# Shaping a minibinder to a DUF6438 domain from Maricaulis

The site on this DUF6438 domain-containing protein from Maricaulis posed a problem of mixed chemistry. Its strands and loops set proline and aromatic rings beside charged side chains and backbone groups, so a 74-residue helical binder had to cover nonpolar surface without stranding polar atoms. All structures and outcomes here were computed, with binding judged from modelled complexes rather than measured.

Target sequence: MIRHSLSALLLAAGLSACAATSGPAAPDTYRAISVTETPCFGFCPAYTITVTPDDRYVLEARSHTQTQGRTTGALEAGSFARMTAVLEREDAASLPVSIDTQDGDTCPLWHTDAPGYELSIARVNGRQDVSWYRGCSGHPAIERLERISDELRAQYDYDTLIAVER

Starting binder: QSEQEEFEFMMEEMEEFFEEFFEEYLEEGMTMNEMFEEFMEEYAEPGGNTERERRIKRYFQQYAHKMMKKLAQQ

A model of the two together, with the target as the first chain:
């Protein structure tokens, strides 16, 4: 199997259409991206979704989600690459391990009753986990985490797969 | 002193509650408020110390976050 040395010419067009990417391919160093969102004292969806380079997902939906249980499926072609592009643009590798402790240096401002957010990035050379309690404010990394969380949700289609009301 | 011992006992009870029931209750659709009310009924602290209850609720939230992280790593 030739790794997309795509005999471009022939292309074959048809056959390879499914693999046609709408943008640059994901860097080869990424193996998977997982997002976990935790409960709040309201009706926040609690779930873990893992996306892999083949644009497939595994969703473990636990509560306040459209459905509950483990499901799998396909995302739009190129979704994983777009997720990695978000992580590269925001320099996710430099994110702190955690901003989830009520500590003045880590969380200058703290609000109760918010959910948590965990981002797990599996690369060929290891795994990076970032834990963020959304009630933490004032840490310099939070604006990046907000952009990451919003844009990853768009790529793994949170509104269709997870959200209860649109 | 005895407040410290009572708090430590409550934290041990909270850990057991989450280990035994959290995932099942979450998947049954219980809200965190409903789970917290179940926990407080078992802990049985008489109402009237709202600061203590608010403190317990904060730890309950933090423990739920911790448990979700563990579940995600399975």
């Amino acid at each position: 199997m030739i790794r997309h040395s795509l005999s471009a010419l022939l292309l074959a067009a048809g056959l390879s259409a499914c693999a046609a990417t709408s943008g640059p391919a994901a860097p080869d160093t990424y193996r998977a991206i997982s997002v976990t969102e935790t409960p709040c004292f309201g009706f926040c969806p609690a779930y873990t979704i893992t996306v892999t380079p083949d644009d497939r997902y595994v969703l473990e939906a636990r509560s306040h989600t459209q459905t509950q249980g483990r499901t799998t499926g396909a995302l739009e072609a190129g979704s994983f690459a777009r997720m990695t592009a978000v992580l590269e643009r925001e320099d996710a590798a430099s994110l702190p391990v955690s901003i989830d402790t009520q500590d003045g240096d880590t969380c200058p401002l703290w609000h109760t009753d918010a959910p948590g957010y965990e981002l797990s990035i599996a690369r060929v050379n290891g795994r990076q986990d970032v834990s963020w309690y959304r009630g933490c404010s004032g840490h310099p990394a939070i604006e990046r985490l907000e952009r990451i969380s919003d844009e990853l949700r768009a790529q793994y289609d949170y509104d269709t797969l997870i959200a209860v009301e649109r | 002193q005895s407040e410290q011992e009572e708090f430590e006992f409550m934290m041990e009870e909270m850990e057991e509650f989450f280990e035994e029931f959290f995932e099942e209750y979450l998947e049954e659709g219980m809200t965190m408020n409903e789970m917290f009310e179940e926990f407080m009924e078992e802990y049985a602290e008489p109402g009237g110390n709202t600061e203590r209850e608010r403190r317990i609720k904060r730890y309950f939230q933090q423990y739920a976050h911790k448990m979700m992280k563990k579940l995600a790593q399975q």

In the starting model, the binder's first helix lay against target Pro39 and Arg62, its second met the loop bearing Phe41, and its third ran from that loop across the strands. Each trial made one substitution in the reference, meaning the best design so far.

## Trial 1: Met32Leu

Were the binder to take on Met32Leu, the predicted result would be a large improvement in binding. On the second helix, leucine kept methionine's contacts with target Pro39, Cys40 and Phe41 and added a backbone-to-backbone hydrogen bond with Cys40. Binder Gly29 also gained a backbone hydrogen bond to target His64, though binder Asn33 lost its bond to Phe41. The compact, branched side chain probably let the backbones settle closer. This variant became the reference.

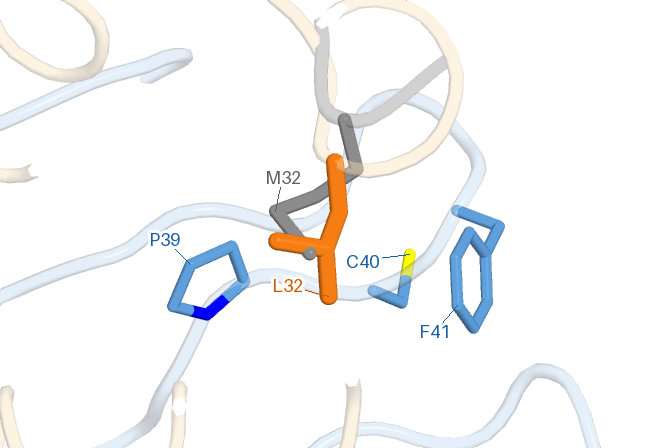
Met32Leu beside target Pro39, Cys40 and Phe41, with the old side chain gray, the new one orange and target residues blue. Here and below, any dashes link polar atoms that lie close in one sampled model; the text goes by what most predictions agree on, which may be fewer bonds.

## Trial 2: Leu32Gly

The short version for Leu32Gly: much worse predicted binding. The complex could no longer be modelled reliably. Glycine offered no side chain to cover target Pro39, Cys40 and Phe41, and may also have loosened the helix.

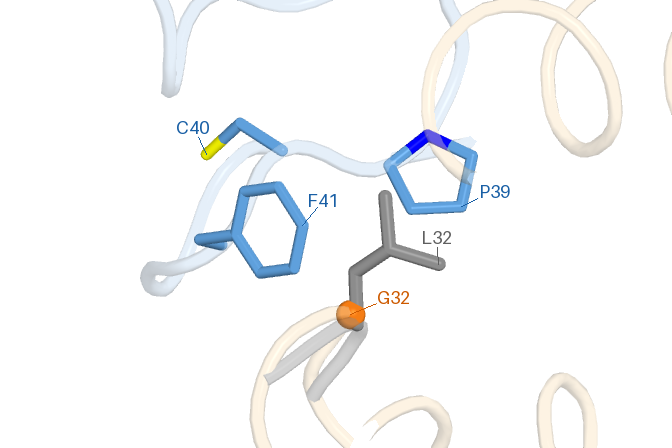
Leu32Gly with target Pro39, Cys40 and Phe41.

## Trial 3: Thr31Ser

The Thr31Ser variant's modelled affinity was far below the reference's. Threonine, in the loop before the second helix, had rested against target Gly42 and Phe43, whereas serine only grazed target His64. Binder Phe22 and Leu26 also left target Pro39, suggesting that threonine's methyl group helped seat the whole corner.

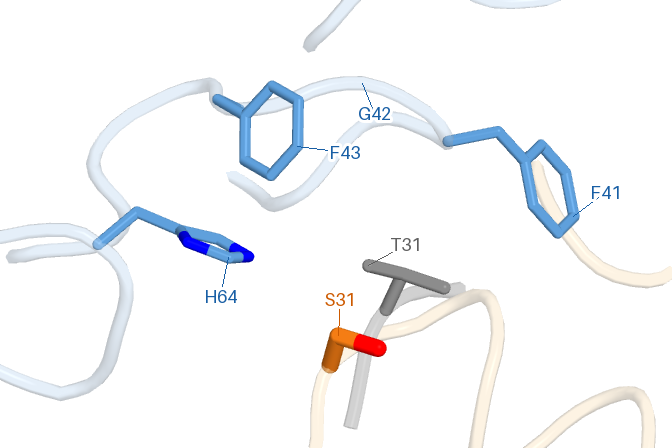
Thr31Ser with target Gly42, Phe43 and His64.

## Trial 4: Gln61Tyr

Next to the reference, Gln61Tyr was predicted to bind far worse. No dependable pose emerged. From the third helix, glutamine had hydrogen-bonded to the backbone of target Pro39 and Ala114 while touching Phe41 and Tyr133. A bulky, rigid phenol presumably could not reproduce that bridge.

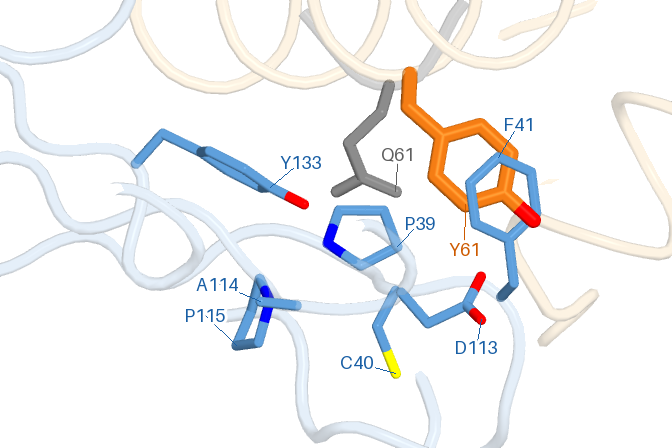
Gln61Tyr laid onto the earlier design's pose, with target Pro39, Phe41, Ala114 and Tyr133.

## Trial 5: Asn33Gln

With Asn33Gln, the expected result was improved binding. Both amides, on the second helix, lay against target Phe41, so the contacts did not explain the gain. Glutamine's extra reach or greater helix propensity may have helped. It joined Leu32 in the reference.

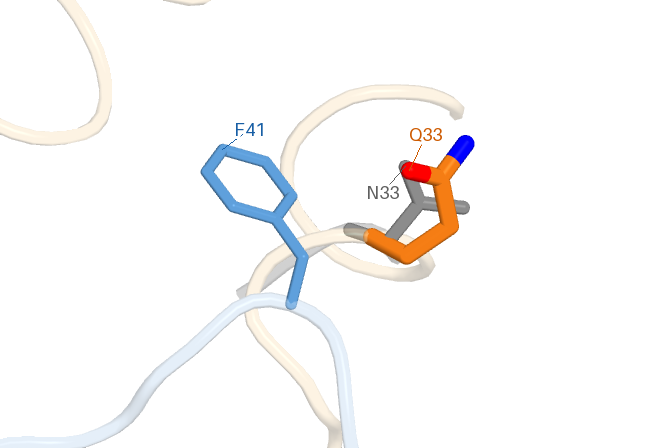
Asn33Gln beside target Phe41.

## Trial 6: Leu26Met

For Leu26Met, the forecast was worse binding. On the first helix, methionine kept leucine's contacts with target Pro39 and Arg62 but lost Ser63, including a backbone hydrogen bond. Binder Met68 also left target Ala46. Leucine's branched shape apparently fitted better.

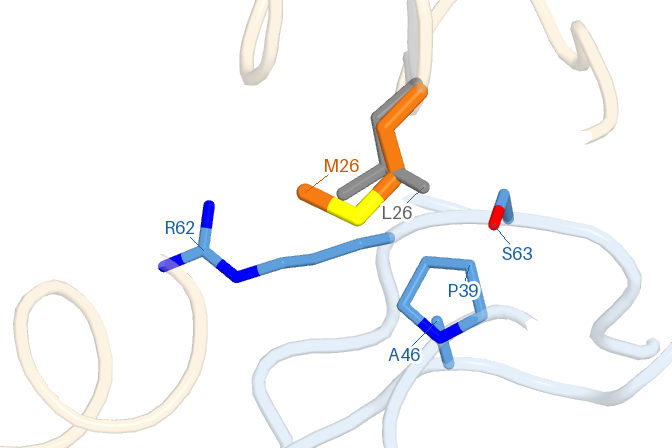
Leu26Met with target Pro39, Ala46, Arg62 and Ser63.

## Trial 7: Arg58Ser

The Arg58Ser variant's computed affinity was about the same as the reference's. On the third helix, arginine had hydrogen-bonded to target Gln102 and leaned on Trp110, while serine hydrogen-bonded to both. The positive charge seemed dispensable, and the reference stood.

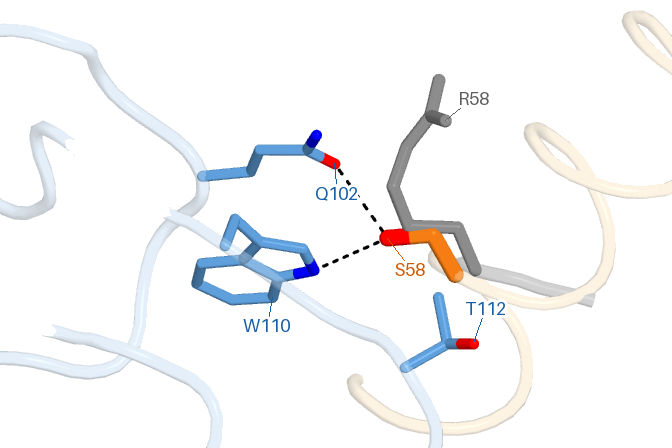
Arg58Ser with target Gln102 and Trp110.

## Trial 8: Leu26Glu

Against the reference, Leu26Glu was predicted to bind much more weakly. Glutamate formed a salt bridge with target Arg62 but gave up Pro39 and Ser63. Binder Glu23 and Glu27 lost their own bridges to that arginine, and binder Phe22 left Pro39. The new charge apparently displaced existing partners while sacrificing nonpolar cover.

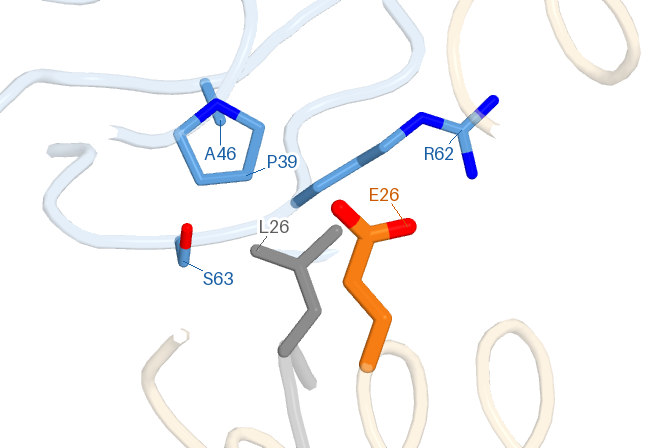
Leu26Glu with target Pro39, Arg62 and Ser63.

## Trial 9: Leu32Phe

Were the binder to adopt Leu32Phe, the predicted result would be a large loss of binding. The model gave no trustworthy placement. The ring was probably too large for leucine's seat against target Pro39, Cys40 and Phe41.

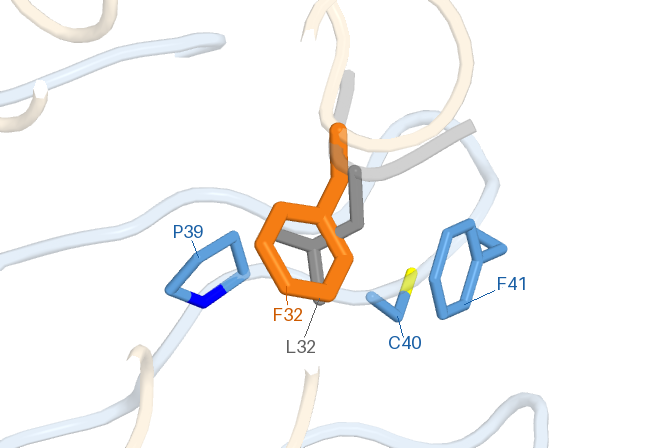
Leu32Phe with target Pro39, Cys40 and Phe41.

## Trial 10: His65Gln

In short, His65Gln was predicted to bind better. On the third helix, glutamine kept histidine's contacts with target Thr38 and Gly116 and its hydrogen bond to Glu118. It traded contact with Trp132 and Tyr133 for a hydrogen bond to the Trp132 backbone and added packing against Glu118. A flexible amide seemed to suit these polar groups, although binder Gln62 and Ala72 lost contact with target Trp110 and Thr36, respectively. This became the reference.

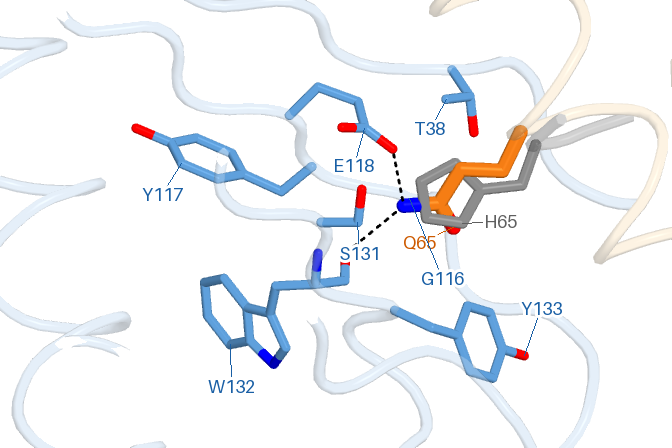
His65Gln with target Thr38, Gly116, Glu118, Trp132 and Tyr133.

## Trial 11: Met35Phe

The Met35Phe variant's predicted affinity was lower than the reference's. Neither side chain, on the second helix, touched the target consistently, yet binder Leu26 lost target Pro39 and Ser63, and binder Gln65 stopped packing against target Glu118. The ring may have disturbed the binder's own helix packing.

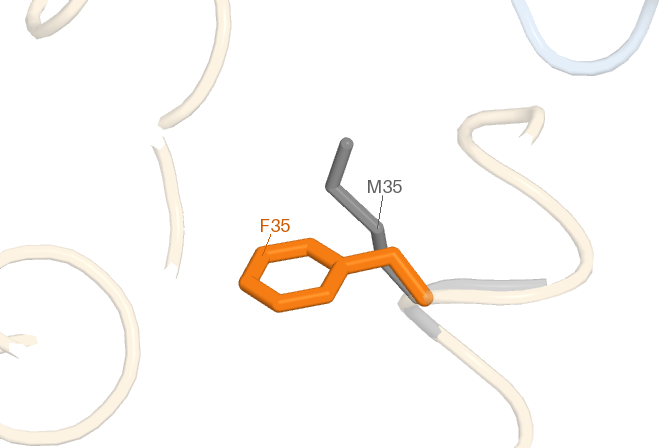
Met35Phe, with no target residue close enough to draw.

## Trial 12: Glu42Gln

Next to the reference, Glu42Gln was modelled as binding about equally well. This second-helix position made no lasting target contact either way, which probably explained why removing its charge mattered little. The substitution was not kept.

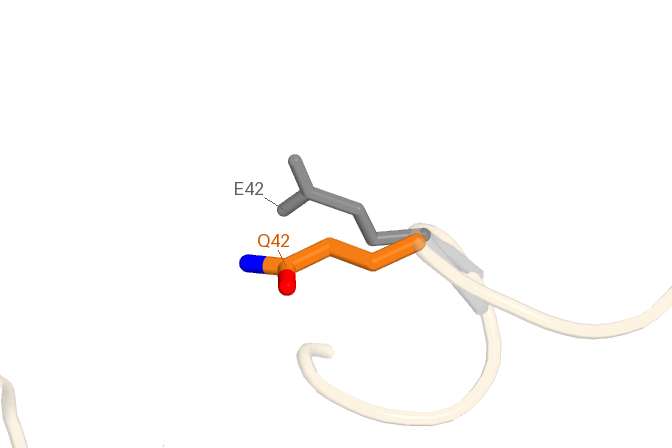
Glu42Gln, with no target residue near enough to show.

## Trial 13: Leu71Val

With Leu71Val, the expected result was a loss of binding. Near the end of the third helix, leucine had lain against target Arg62. Valine scarcely reached it, and binder Met68 lost that contact too. The arginine's long side chain apparently benefited from leucine's reach.

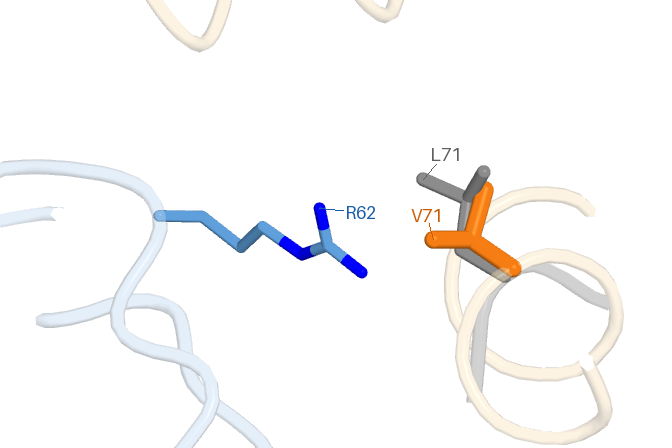
Leu71Val beside target Arg62.

## Trial 14: Arg54Gln

The short version for Arg54Gln: no real change in predicted binding. Neither residue, early in the third helix, engaged the target persistently, and the reference was retained.

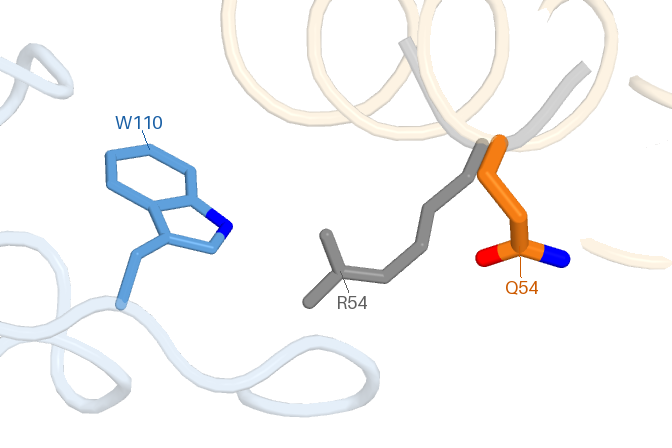
Arg54Gln near target Trp110.

## Trial 15: Lys69Asn

The Lys69Asn variant's computed affinity fell below the reference's. Asparagine preserved this third-helix position's contact with target Glu118 and added a hydrogen bond to it, while binder Gln65 gained one to target Ser131. The contacts thus did not explain the decline. Losing a positive charge near an acidic residue may have outweighed them.

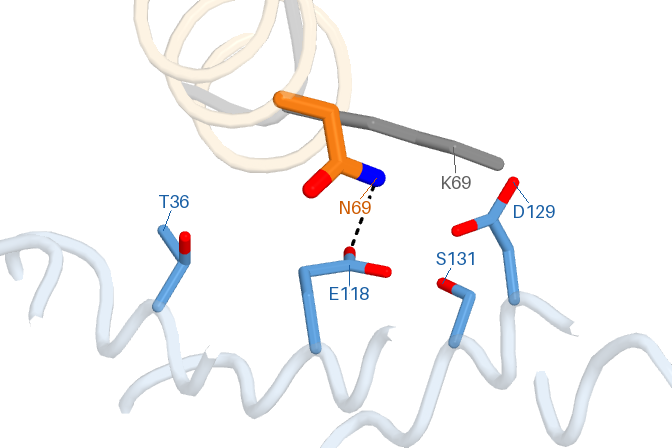
Lys69Asn with target Glu118, Asp129 and Ser131.

## Trial 16: Gly29Thr

Compared with the reference, Gly29Thr was predicted to bind far worse. Its position on the target became uncertain. Glycine's backbone had hydrogen-bonded to target His64, and the binder's loop may have needed a conformation there that a β-branched residue resists.

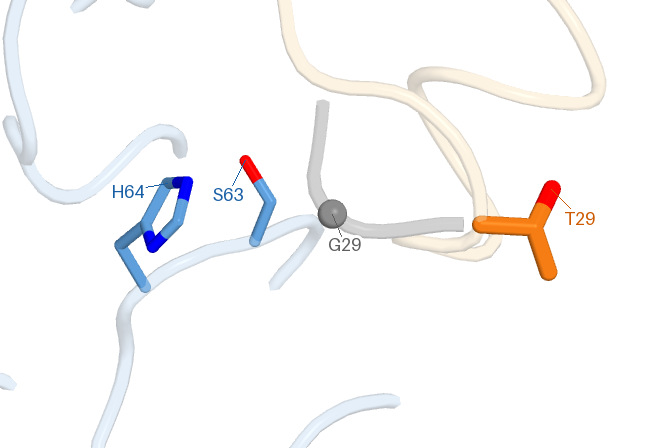
Gly29Thr laid onto the earlier design's pose, with target Ser63 and His64.

## Trial 17: Leu32Phe alongside Gln65

Introduced into the reference that now carried Gln65, Leu32Phe was expected to weaken binding greatly. The binder took a different pose, with phenylalanine against target Phe41 and Thr112 and a backbone hydrogen bond to Asp113. Leucine's contacts with Pro39 and Cys40 were gone, again suggesting that the ring did not fit the original seat.

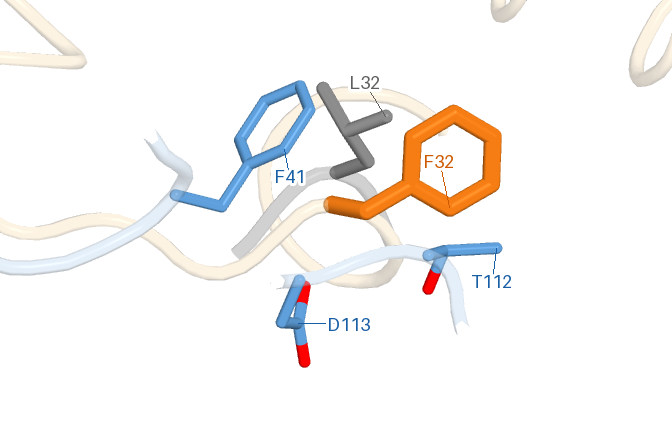
Leu32Phe with the old binder laid onto the new pose, showing target Phe41, Thr112 and Asp113.

## Trial 18: Arg58Phe

For Arg58Phe, the forecast was essentially unchanged binding. Phenylalanine kept arginine's contact with target Trp110 and added Thr101. Binder Arg54 reached Trp110 too, and binder Gln61 gained hydrogen bonds to target Thr38 and the Pro39 backbone. These brought no clear benefit, so arginine stayed. Together with the serine result, this suggested a tolerant position.

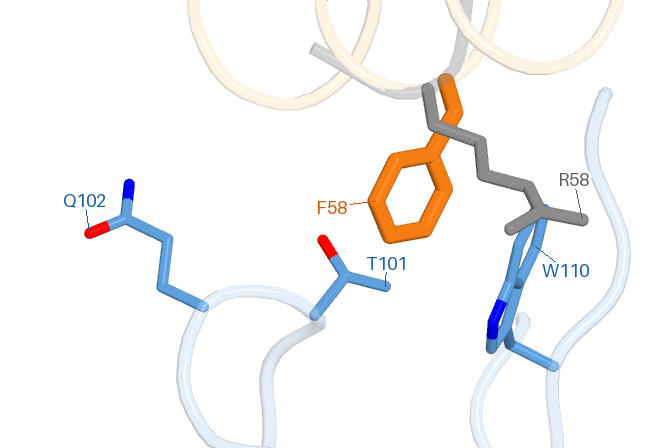
Arg58Phe with target Thr101, Gln102 and Trp110.

## The final design and what the target wanted

The best design was Met32Leu/Asn33Gln/His65Gln, predicted to bind far better than the start through a confidently modelled interface.

Final binder: QSEQEEFEFMMEEMEEFFEEFFEEYLEEGMTLQEMFEEFMEEYAEPGGNTERERRIKRYFQQYAQKMMKKLAQQ

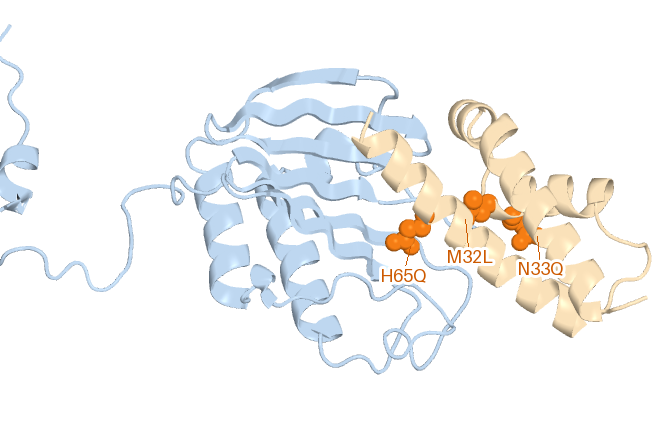
The final complex, with the target pale blue, the binder pale orange and side chains that differ from the start as orange spheres.

The predictions favored a close fit around the target loop from Pro39 to Phe43. At binder position 32, leucine did better than methionine and far better than glycine or phenylalanine. Before it, Gly29 and Thr31 appeared to seat the binder's loop, and glutamine was preferred to asparagine at 33. Binder Phe36, Lys57 and Phe60 completed the cover of target Phe41, though they went untested.

Around target Arg62, the models favored leucine at binder positions 26 and 71, with the salt bridge left to binder Glu23. Along the third helix, they favored glutamines at 61 and 65 that could hydrogen-bond to the target backbone, and lysine at 69 beside target Glu118. Binder positions 42, 54 and 58 tolerated the changes tried.

The predictions argued against aromatic bulk at binder positions 32, 35 and 61, a negative charge at 26, threonine at 29, and shorter side chains at 31, 69 and 71. An extra hydrogen bond or salt bridge did not by itself make a design better.